The binder covers a surface of a Carboxylicivirga nuclear transport factor 2 family protein where strands, a helical stretch and several loops meet. Hydrophobic side chains lie there among acidic and basic ones, and the site extends to the target's C-terminus.

Target sequence: MKKYILLVATTLLAFTSFAQSDKEEVKAIKQVIQTAYLDGTQNIGDMDKIDAGFHPDFRMQVLEEDGSLSNVDRQGWKQMAKDNLEKGILPRPEGKQVSVNILNIDIEKYAASVKMEYILEGKTIYIDYLQLYKFSDGWKIVNKIYYTVGQ

Starting minibinder, 91 residues: NVLEEEVDINDPNVQRVFRELGKVAEEKLGIPEGEMKTPEFLFRPLSEKEILDALEAIKFVMMQLFMSAEEIEEALKIKRYLKRLLEEQRR

Modelled complex:
């Protein structure tokens, strides 16, 4: 009787700890998307947030019309944000900001994938697929591919 | 002719897309801004190089953050037209 009660309690404690761990990882990944992707690159223009949330070896792989792949690296993303700050496009005014709608987060230990809608002015413009690893200092975006809605 | 059926060249959104195409063509590709900054660019015979350059410019324009959802829609129509032209020239 007492052995089974202890075993059940130990099993329940491990199960609740496992569920809480996944919940914290989901929260951390969402925070990286908010700070590095949205605030860093899309809405505000913040180089430190880009550096914190995108891995140095990050690449966006673009499917070209001829079927080849081209790459945009983290420096390319930072340069685009810098150019948009200089042109006064960033920071975006409220009401004109990009938002995302996360459709799926799939986590296995230190690896994750995210599928999300990129939304501008109430319209879904892109379907984004992000890949992340968890490094010693947190989750970082290592890859993006995307589909342009209507293409 | 197909472009005229899909894209209204008098639409302010279309006009803005072409202005940005001209800027991007100069900044990224070294093509004089005046080459692509108005819809009239698409109504003359285009070489394969000009079509490919316009497709590359559209890619950069669509990666920029200034475009509204309506402007993106018009840019996509122009992109599809250029792809059809390229296909026709390669037959």
């Amino acid at each position: 009787m007492k052995k089974y009660i202890l075993l059940v309690a130990t099993t329940l404690l491990a199960f609740t700890s496992f569920a809480q761990s996944d919940k914290e990882e989901v929260k951390a990944i969402k925070q990286v998307i908010q700070t590095a992707y949205l605030d860093g690159t899309q809405n505000i223009g913040d180089m430190d947030k880009i550096d914190a949330g995108f891995h140095p070896d990050f690449r966006m792989q673009v499917l070209e019309e001829d079927g080849s792949l081209s790459n945009v690296d983290r420096q390319g993303w930072k340069q685009m944000a810098k150019d948009n700050l200089e042109k006064g496009i960033l920071p975006r005014p409220e009401g004109k900001q990009v938002s995302v709608n996360i459709l799926n987060i799939d986590i296995e230990k230190y690896a994750a994938s995210v599928k999300m809608e990129y939304i501008l002015e109430g319209k879904t413009i892109y379907i984004d697929y992000l890949q992340l690893y968890k490094f010693s200092d947190g989750w970082k975006i290592v890859n993006k591919i995307y589909y342009t809605v209507g293409q | 002719n197909v472009l005229e059926e899909e894209v209204d060249i008098n639409d302010p959104n279309v006009q803005r897309v072409f202005r940005e195409l001209g800027k991007v063509a100069e900044e990224k590709l070294g093509i004089p801004e005046g080459e692509m900054k108005t819809p009239e660019f698409l109504f003359r015979p285009l070489s394969e190089k000009e079509i490919l350059d316009a497709l590359e410019a559209i890619k950069f324009v669509m990666m920029q953050l200034f475009m509204s959802a309506e402007e993106i829609e018009e840019a996509l129509k122009i992109k599809r037209y250029l792809k059809r032209l390229l296909e026709e020239q390669r037959r």

All structures here are computed rather than measured, as is every verdict on whether a substitution strengthens binding, weakens it or leaves it alone. Each mutant is made from the baseline, the best design so far, and compared with it. Substitutions are always in the binder.

## Mutant 1: M67Y

M67Y, in a binder loop, gives a predicted gain and becomes the baseline. The starting design cannot be placed reliably on the target, whereas Y67 rests against target I89 and hydrogen-bonds to the backbone of target K87. A ring bearing a hydroxyl can do both jobs, which may help settle the loop.

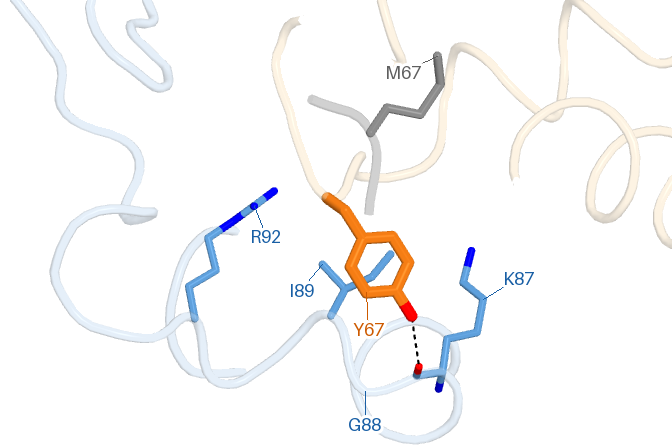
M67Y beside target K87, I89 and R92, with the old side chain gray, the new one orange and target residues blue. Here and below, any dashes link polar atoms that lie close in one sampled model; the text counts only contacts that most of the models share.

## Mutant 2: K59T and K83R

K59T in helix 4 and K83R in helix 5 together rank better, and both are kept. T59 gives up the lysine's salt bridge to target E64 and only grazes the surface. R83 preserves the bridge to target E65 and also reaches target Q151, while binder L55 settles against E65. Arginine's reach may help, but neither substitution is tested alone.

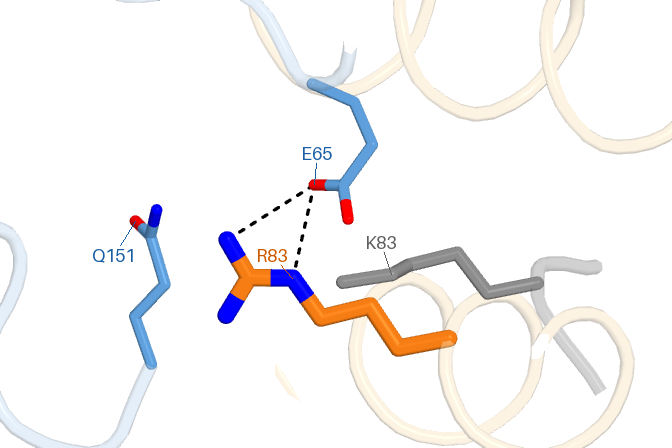
K83R with target E65 and Q151.

## Mutant 3: T59R and F66D

Combining T59R with the loop substitution F66D brings a large predicted loss. In the baseline, T59 brushes target V62 and E64, and the backbone of F66 hydrogen-bonds to target R92. The mutant has no dependable placement, so contacts cannot explain the loss. The baseline stands.

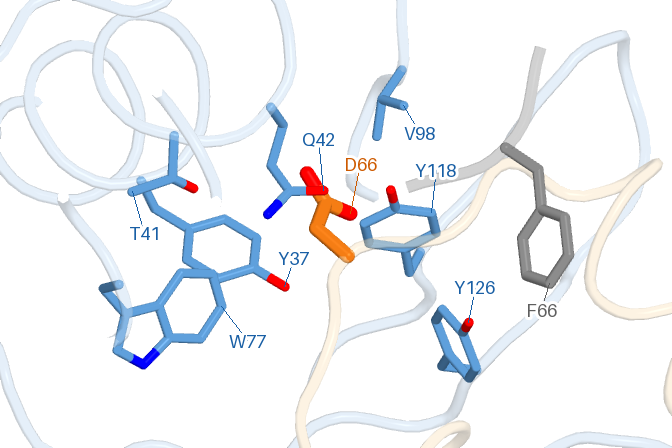
F66D laid onto the earlier design's pose, near target Y37, Q42, W77 and Y126.

## Mutant 4: L65P

The loop substitution L65P ranks far worse and is set aside. L65 lies against target Q42, N84 and L90. Proline retains only Q42 of these, though it adds a backbone hydrogen bond to target R92, and binder Y67 leaves target I89. Proline's constrained backbone may fit poorly in this version of the loop.

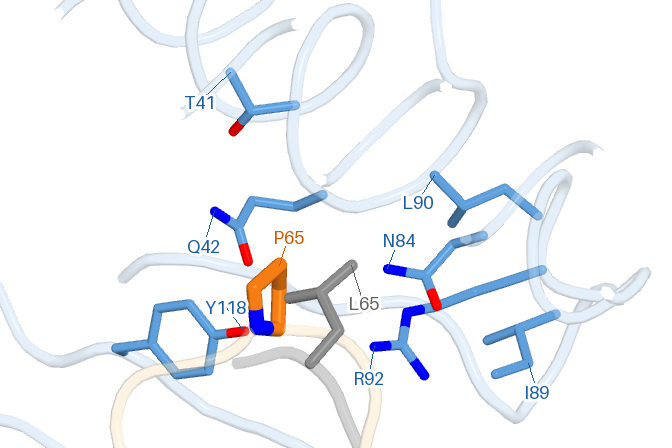
L65P among target Q42, N84, I89, L90 and R92.

## Mutant 5: E56K and T59R

A predicted gain follows from E56K and T59R, both in helix 4, and the pair enters the baseline. E56 holds a negative charge near target E64, whereas K56 packs against that residue. R59 forms a salt bridge with the same glutamate and leans on target V62, and binder L52 meets target E65 and D66. Replacing repulsion with attraction along this acidic stretch probably explains the joint result.

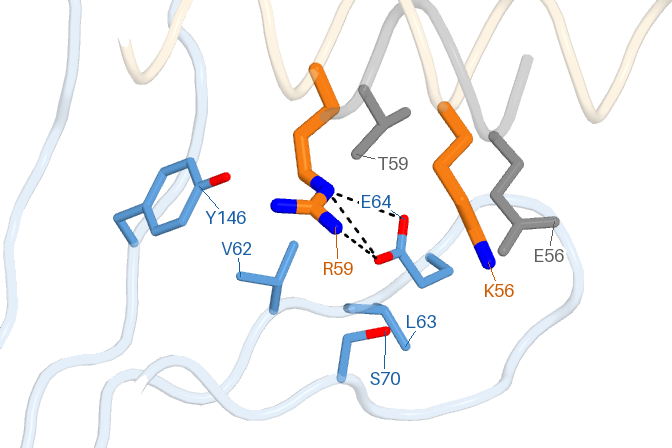
E56K and T59R beside target V62 and E64.

## Mutant 6: F66D

On its own, F66D ranks worse and is not retained. In place of the backbone hydrogen bond from F66 to target R92, D66 makes a salt bridge to that arginine and touches target I89. However, binder E20 loses its bridge to target K87, and binder Q64 its backbone hydrogen bond to target N84. These losses may outweigh the new charge pair.

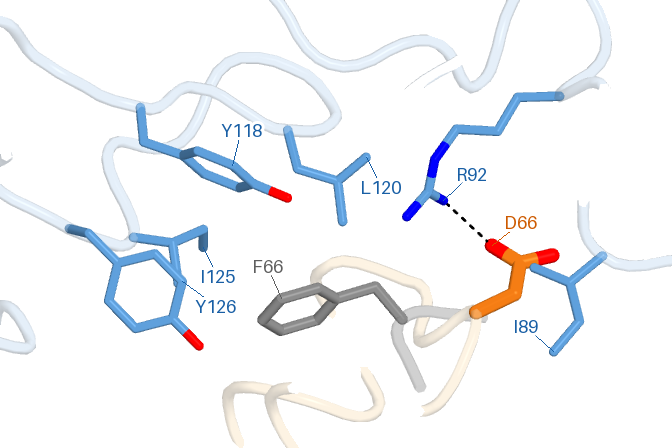
F66D with target I89, R92 and Y126.

## Mutant 7: K79I and R80L

K79I and R80L, in helix 5, produce a large predicted loss, leaving the baseline unchanged. K79 hydrogen-bonds to target Q151, and R80 to the backbone of target G150. Aliphatic side chains cannot donate such bonds, which may be why the mutant finds no convincing position on the target.

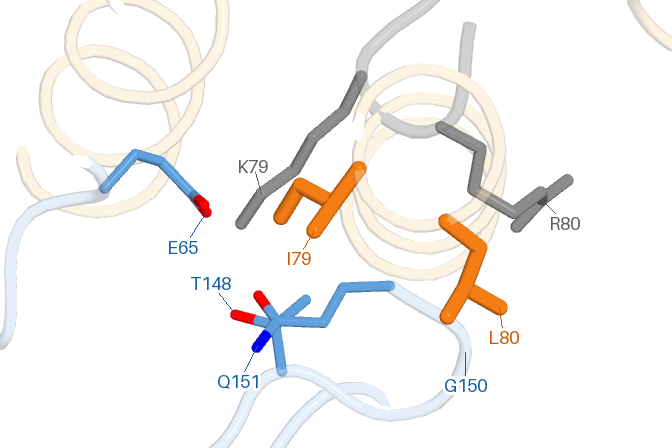
K79I and R80L overlaid on the earlier pose, near target G150 and Q151.

## Mutant 8: L65P and Y67M

L65P paired with Y67M ranks better, and both carry forward. L65 only skims the target in this baseline, but P65 nestles among target N84, I89, L90 and R92. M67 gives up the tyrosine's contact with target I89, which binder F66 now takes up. Since proline ranks far worse in mutant 4, its value seems to depend on context, perhaps on residue 67, although helix 4 also differs.

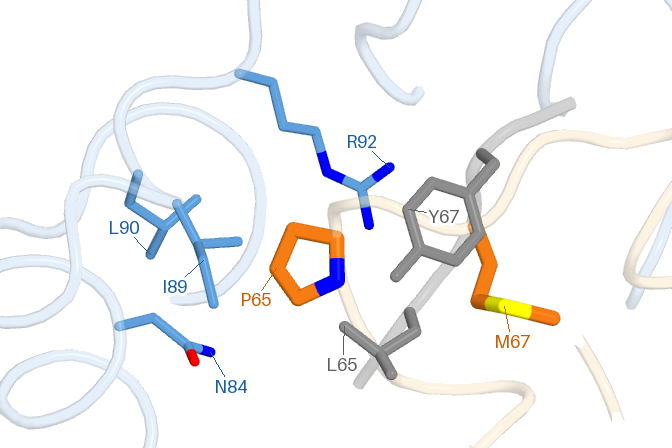
L65P and Y67M near target N84, I89, L90 and R92, with the old binder laid onto the new pose.

## Mutant 9: F66L and R83L

With F66L and R83L the result is a predicted loss, and neither is kept. L66 touches target I89 as the phenylalanine does. L83 stays against target E65 but forfeits the salt bridge and the contact with target Q151. The contacts point toward position 83, though this pair cannot establish that.

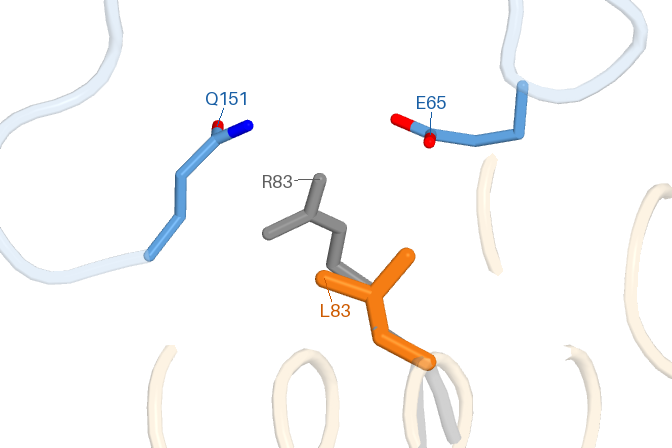
R83L beside target E65 and Q151.

## Mutant 10: L76M and R90A

The helix 5 substitutions L76M and R90A rank worse and are dropped. M76 packs against target T148, G150 and Q151, a region that leucine scarcely reaches. Yet A90 lacks the arginine's hydrogen bond to the backbone of target E65, and binder R80 loses its packing with target Q151. The added packing apparently fails to compensate.

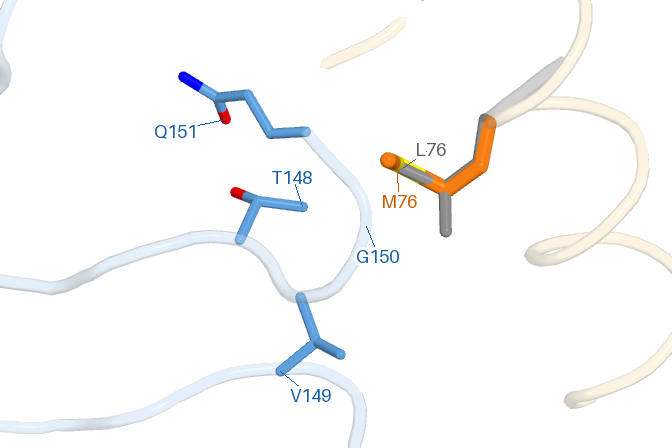
L76M with target T148, V149, G150 and Q151.

## Mutant 11: I72M and K79N

I72M and K79N, also in helix 5, rank far worse, so the baseline holds. M72 keeps the contact with target I125 and adds target L120, and N79 still hydrogen-bonds to target Q151. Binder R80 trades its bond to target G150 for a backbone bond with Q151. These modest shifts do not explain so large a loss.

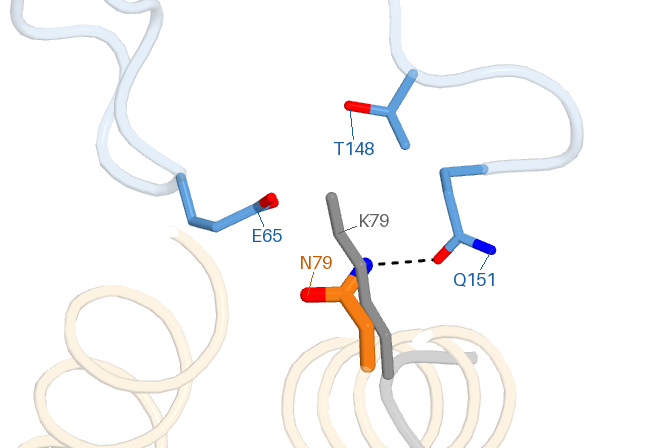
K79N near target E65, T148 and Q151.

## Mutant 12: M62L and P65F

M62L in helix 4 and P65F in the loop give a large predicted loss and are discarded. Residue 62 exchanges packing against target Y126 for a backbone hydrogen bond, and F65 spreads to target Q42 and M80 while leaving target I89. Farther away, binder K79 and R80 lose their hydrogen bonds to the target's C-terminus. The bulkier ring may shift the whole binder, though M62L could contribute.

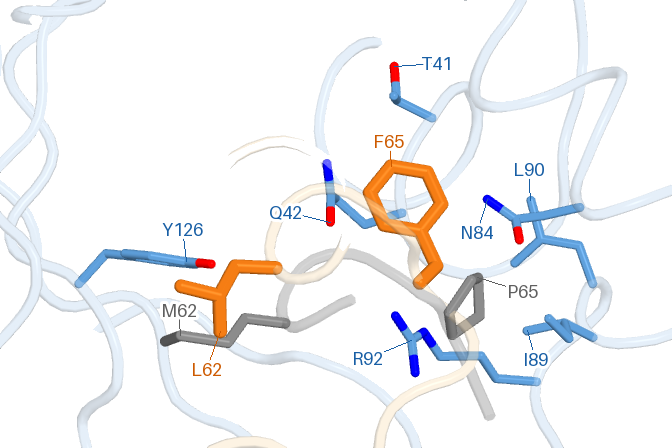
M62L and P65F among target Q42, N84, R92 and Y126.

## Mutant 13: F66D

Made in the present baseline, F66D ranks better and is adopted. Both side chains touch target I89, so the contacts offer no clear reason. The same substitution ranks worse in mutant 6, with L65 and Y67 as neighbors, which suggests that the surrounding loop decides whether aspartate suits this position.

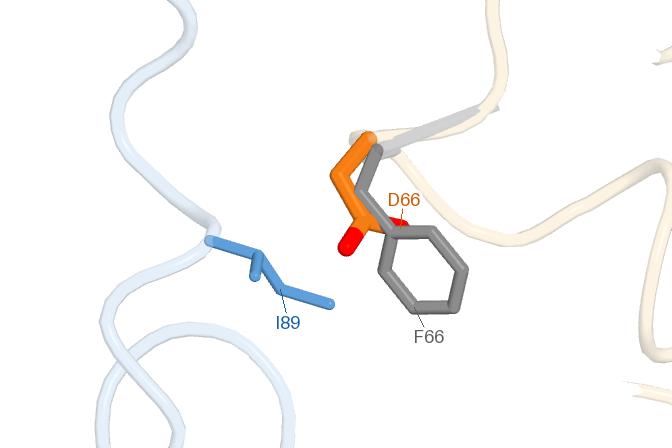
F66D beside target I89.

## Mutant 14: R83W and R90N

A large predicted loss accompanies R83W and R90N, and both arginines stay. R83 forms a salt bridge with target E65, while R90 hydrogen-bonds to that residue's backbone. The mutant cannot be docked with confidence, plausibly because neutral replacements are poorer partners for this acidic loop.

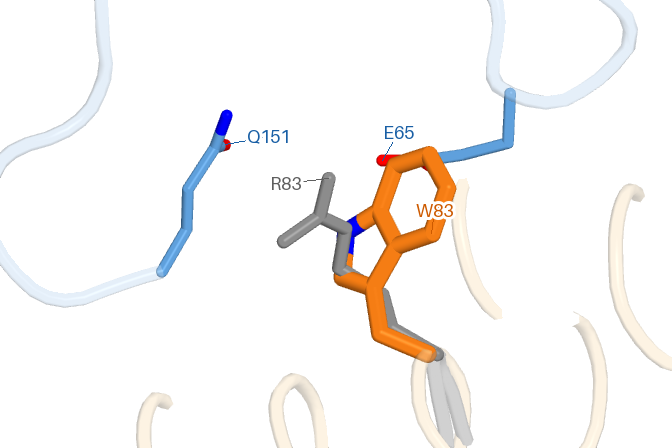
R83W superimposed on the earlier pose, with target E65 and Q151.

## Mutant 15: M63K and R90D

M63K in helix 4, together with R90D, ranks far worse and is not carried forward. M63 rests on target M80, a nonpolar contact where lysine would bring a charge. D90 would put an acid where arginine bonds to the backbone of target E65. Either could be costly, but the mutant's placement is too uncertain to tell.

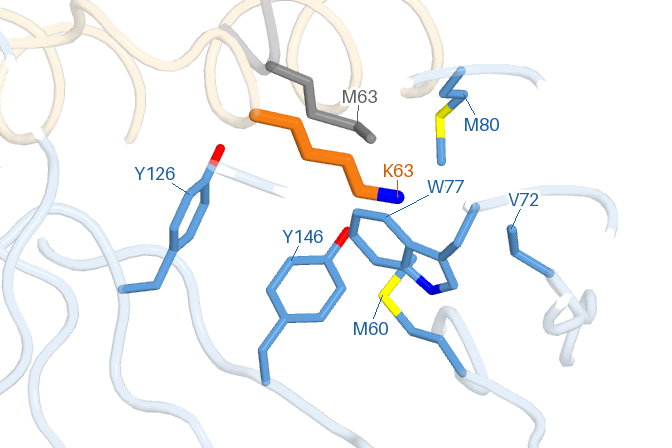
M63K laid onto the earlier pose, near target M60, V72, W77 and M80.

## Mutant 16: M62L and P65F

With D66 now in place, M62L and P65F again rank far worse, and the baseline is retained. As before, L62 swaps packing for a backbone bond with target Y126, and F65 extends to target Q42 and M80. Binder M63 loses target M80, binder E27 its bridge to target K87, and binder K79 its bond to target Q151. Broader local contact seems to come at the expense of the wider fit.

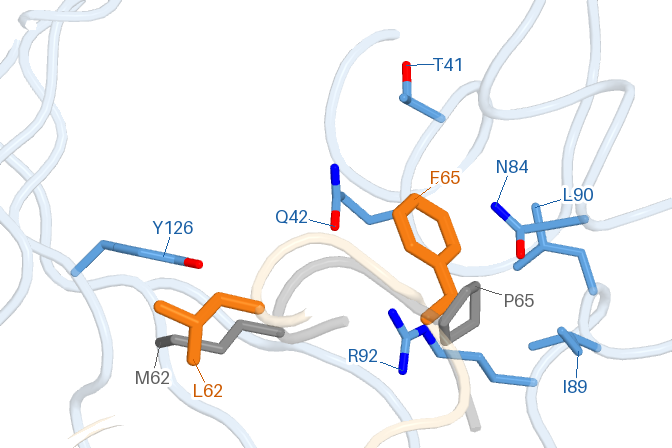
M62L and P65F with target Q42, I89, L90 and Y126.

## Mutant 17: R83L

R83L alone yields a predicted loss, so arginine remains. Leucine still touches target E65, but the salt bridge and the contact with target Q151 disappear, and binder L52 parts from target D66. This isolated substitution suggests that packing at position 83 cannot replace charge and reach.

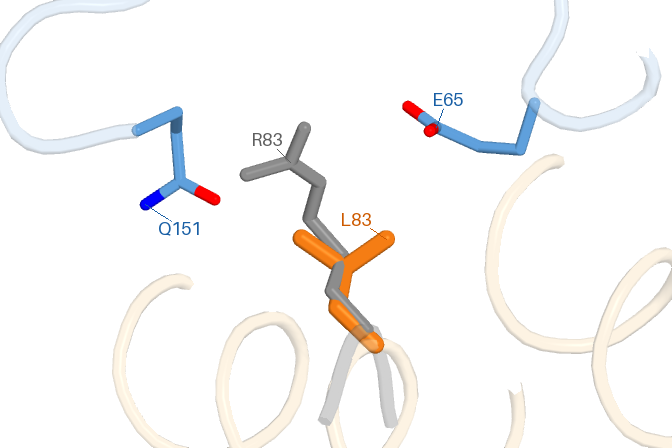
R83L with target E65 and Q151.

## The resulting interface

The best design is mutant 13, which ranks far better than the start and has a confidently predicted interface. It differs from the start by E56K, K59R, L65P, F66D and K83R.

Final sequence: NVLEEEVDINDPNVQRVFRELGKVAEEKLGIPEGEMKTPEFLFRPLSEKEILDALKAIRFVMMQPDMSAEEIEEALKIKRYLRRLLEEQRR

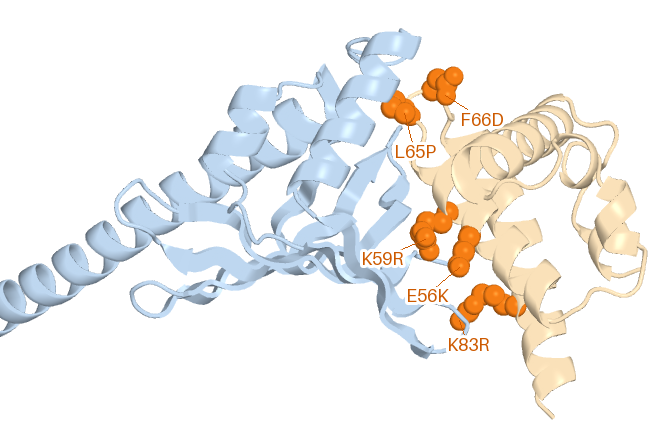
The whole final complex, with the target pale blue, the binder pale orange and side chains that differ from the start as orange spheres.

The predictions favor positive charge facing the target's acidic E64 to D66 stretch. Binder R59 and R83 supply salt bridges and R90 a hydrogen bond to the backbone, with L52 and L55 packing alongside. At the target's C-terminus, they favor long hydrogen-bond donors, binder K79 and R80. Binder E27 and E73 pair with target K87 and K123, although neither position is varied.

Nonpolar contact comes from binder M62, M63 and I72, against target Y126, M80 and I125 respectively. In the binder loop, the favored combination is a compact P65 followed by D66 and M67. It is best treated as a unit, since both proline and aspartate rank worse in other settings.

The predictions argue against acids facing the acidic stretch, removal of the basic side chains on helix 5, charge at binder position 63, and phenylalanine at 65 combined with leucine at 62. Most of these warnings rest on paired substitutions, but together they favor side chains that fit locally while preserving the polar contacts across the rest of the site.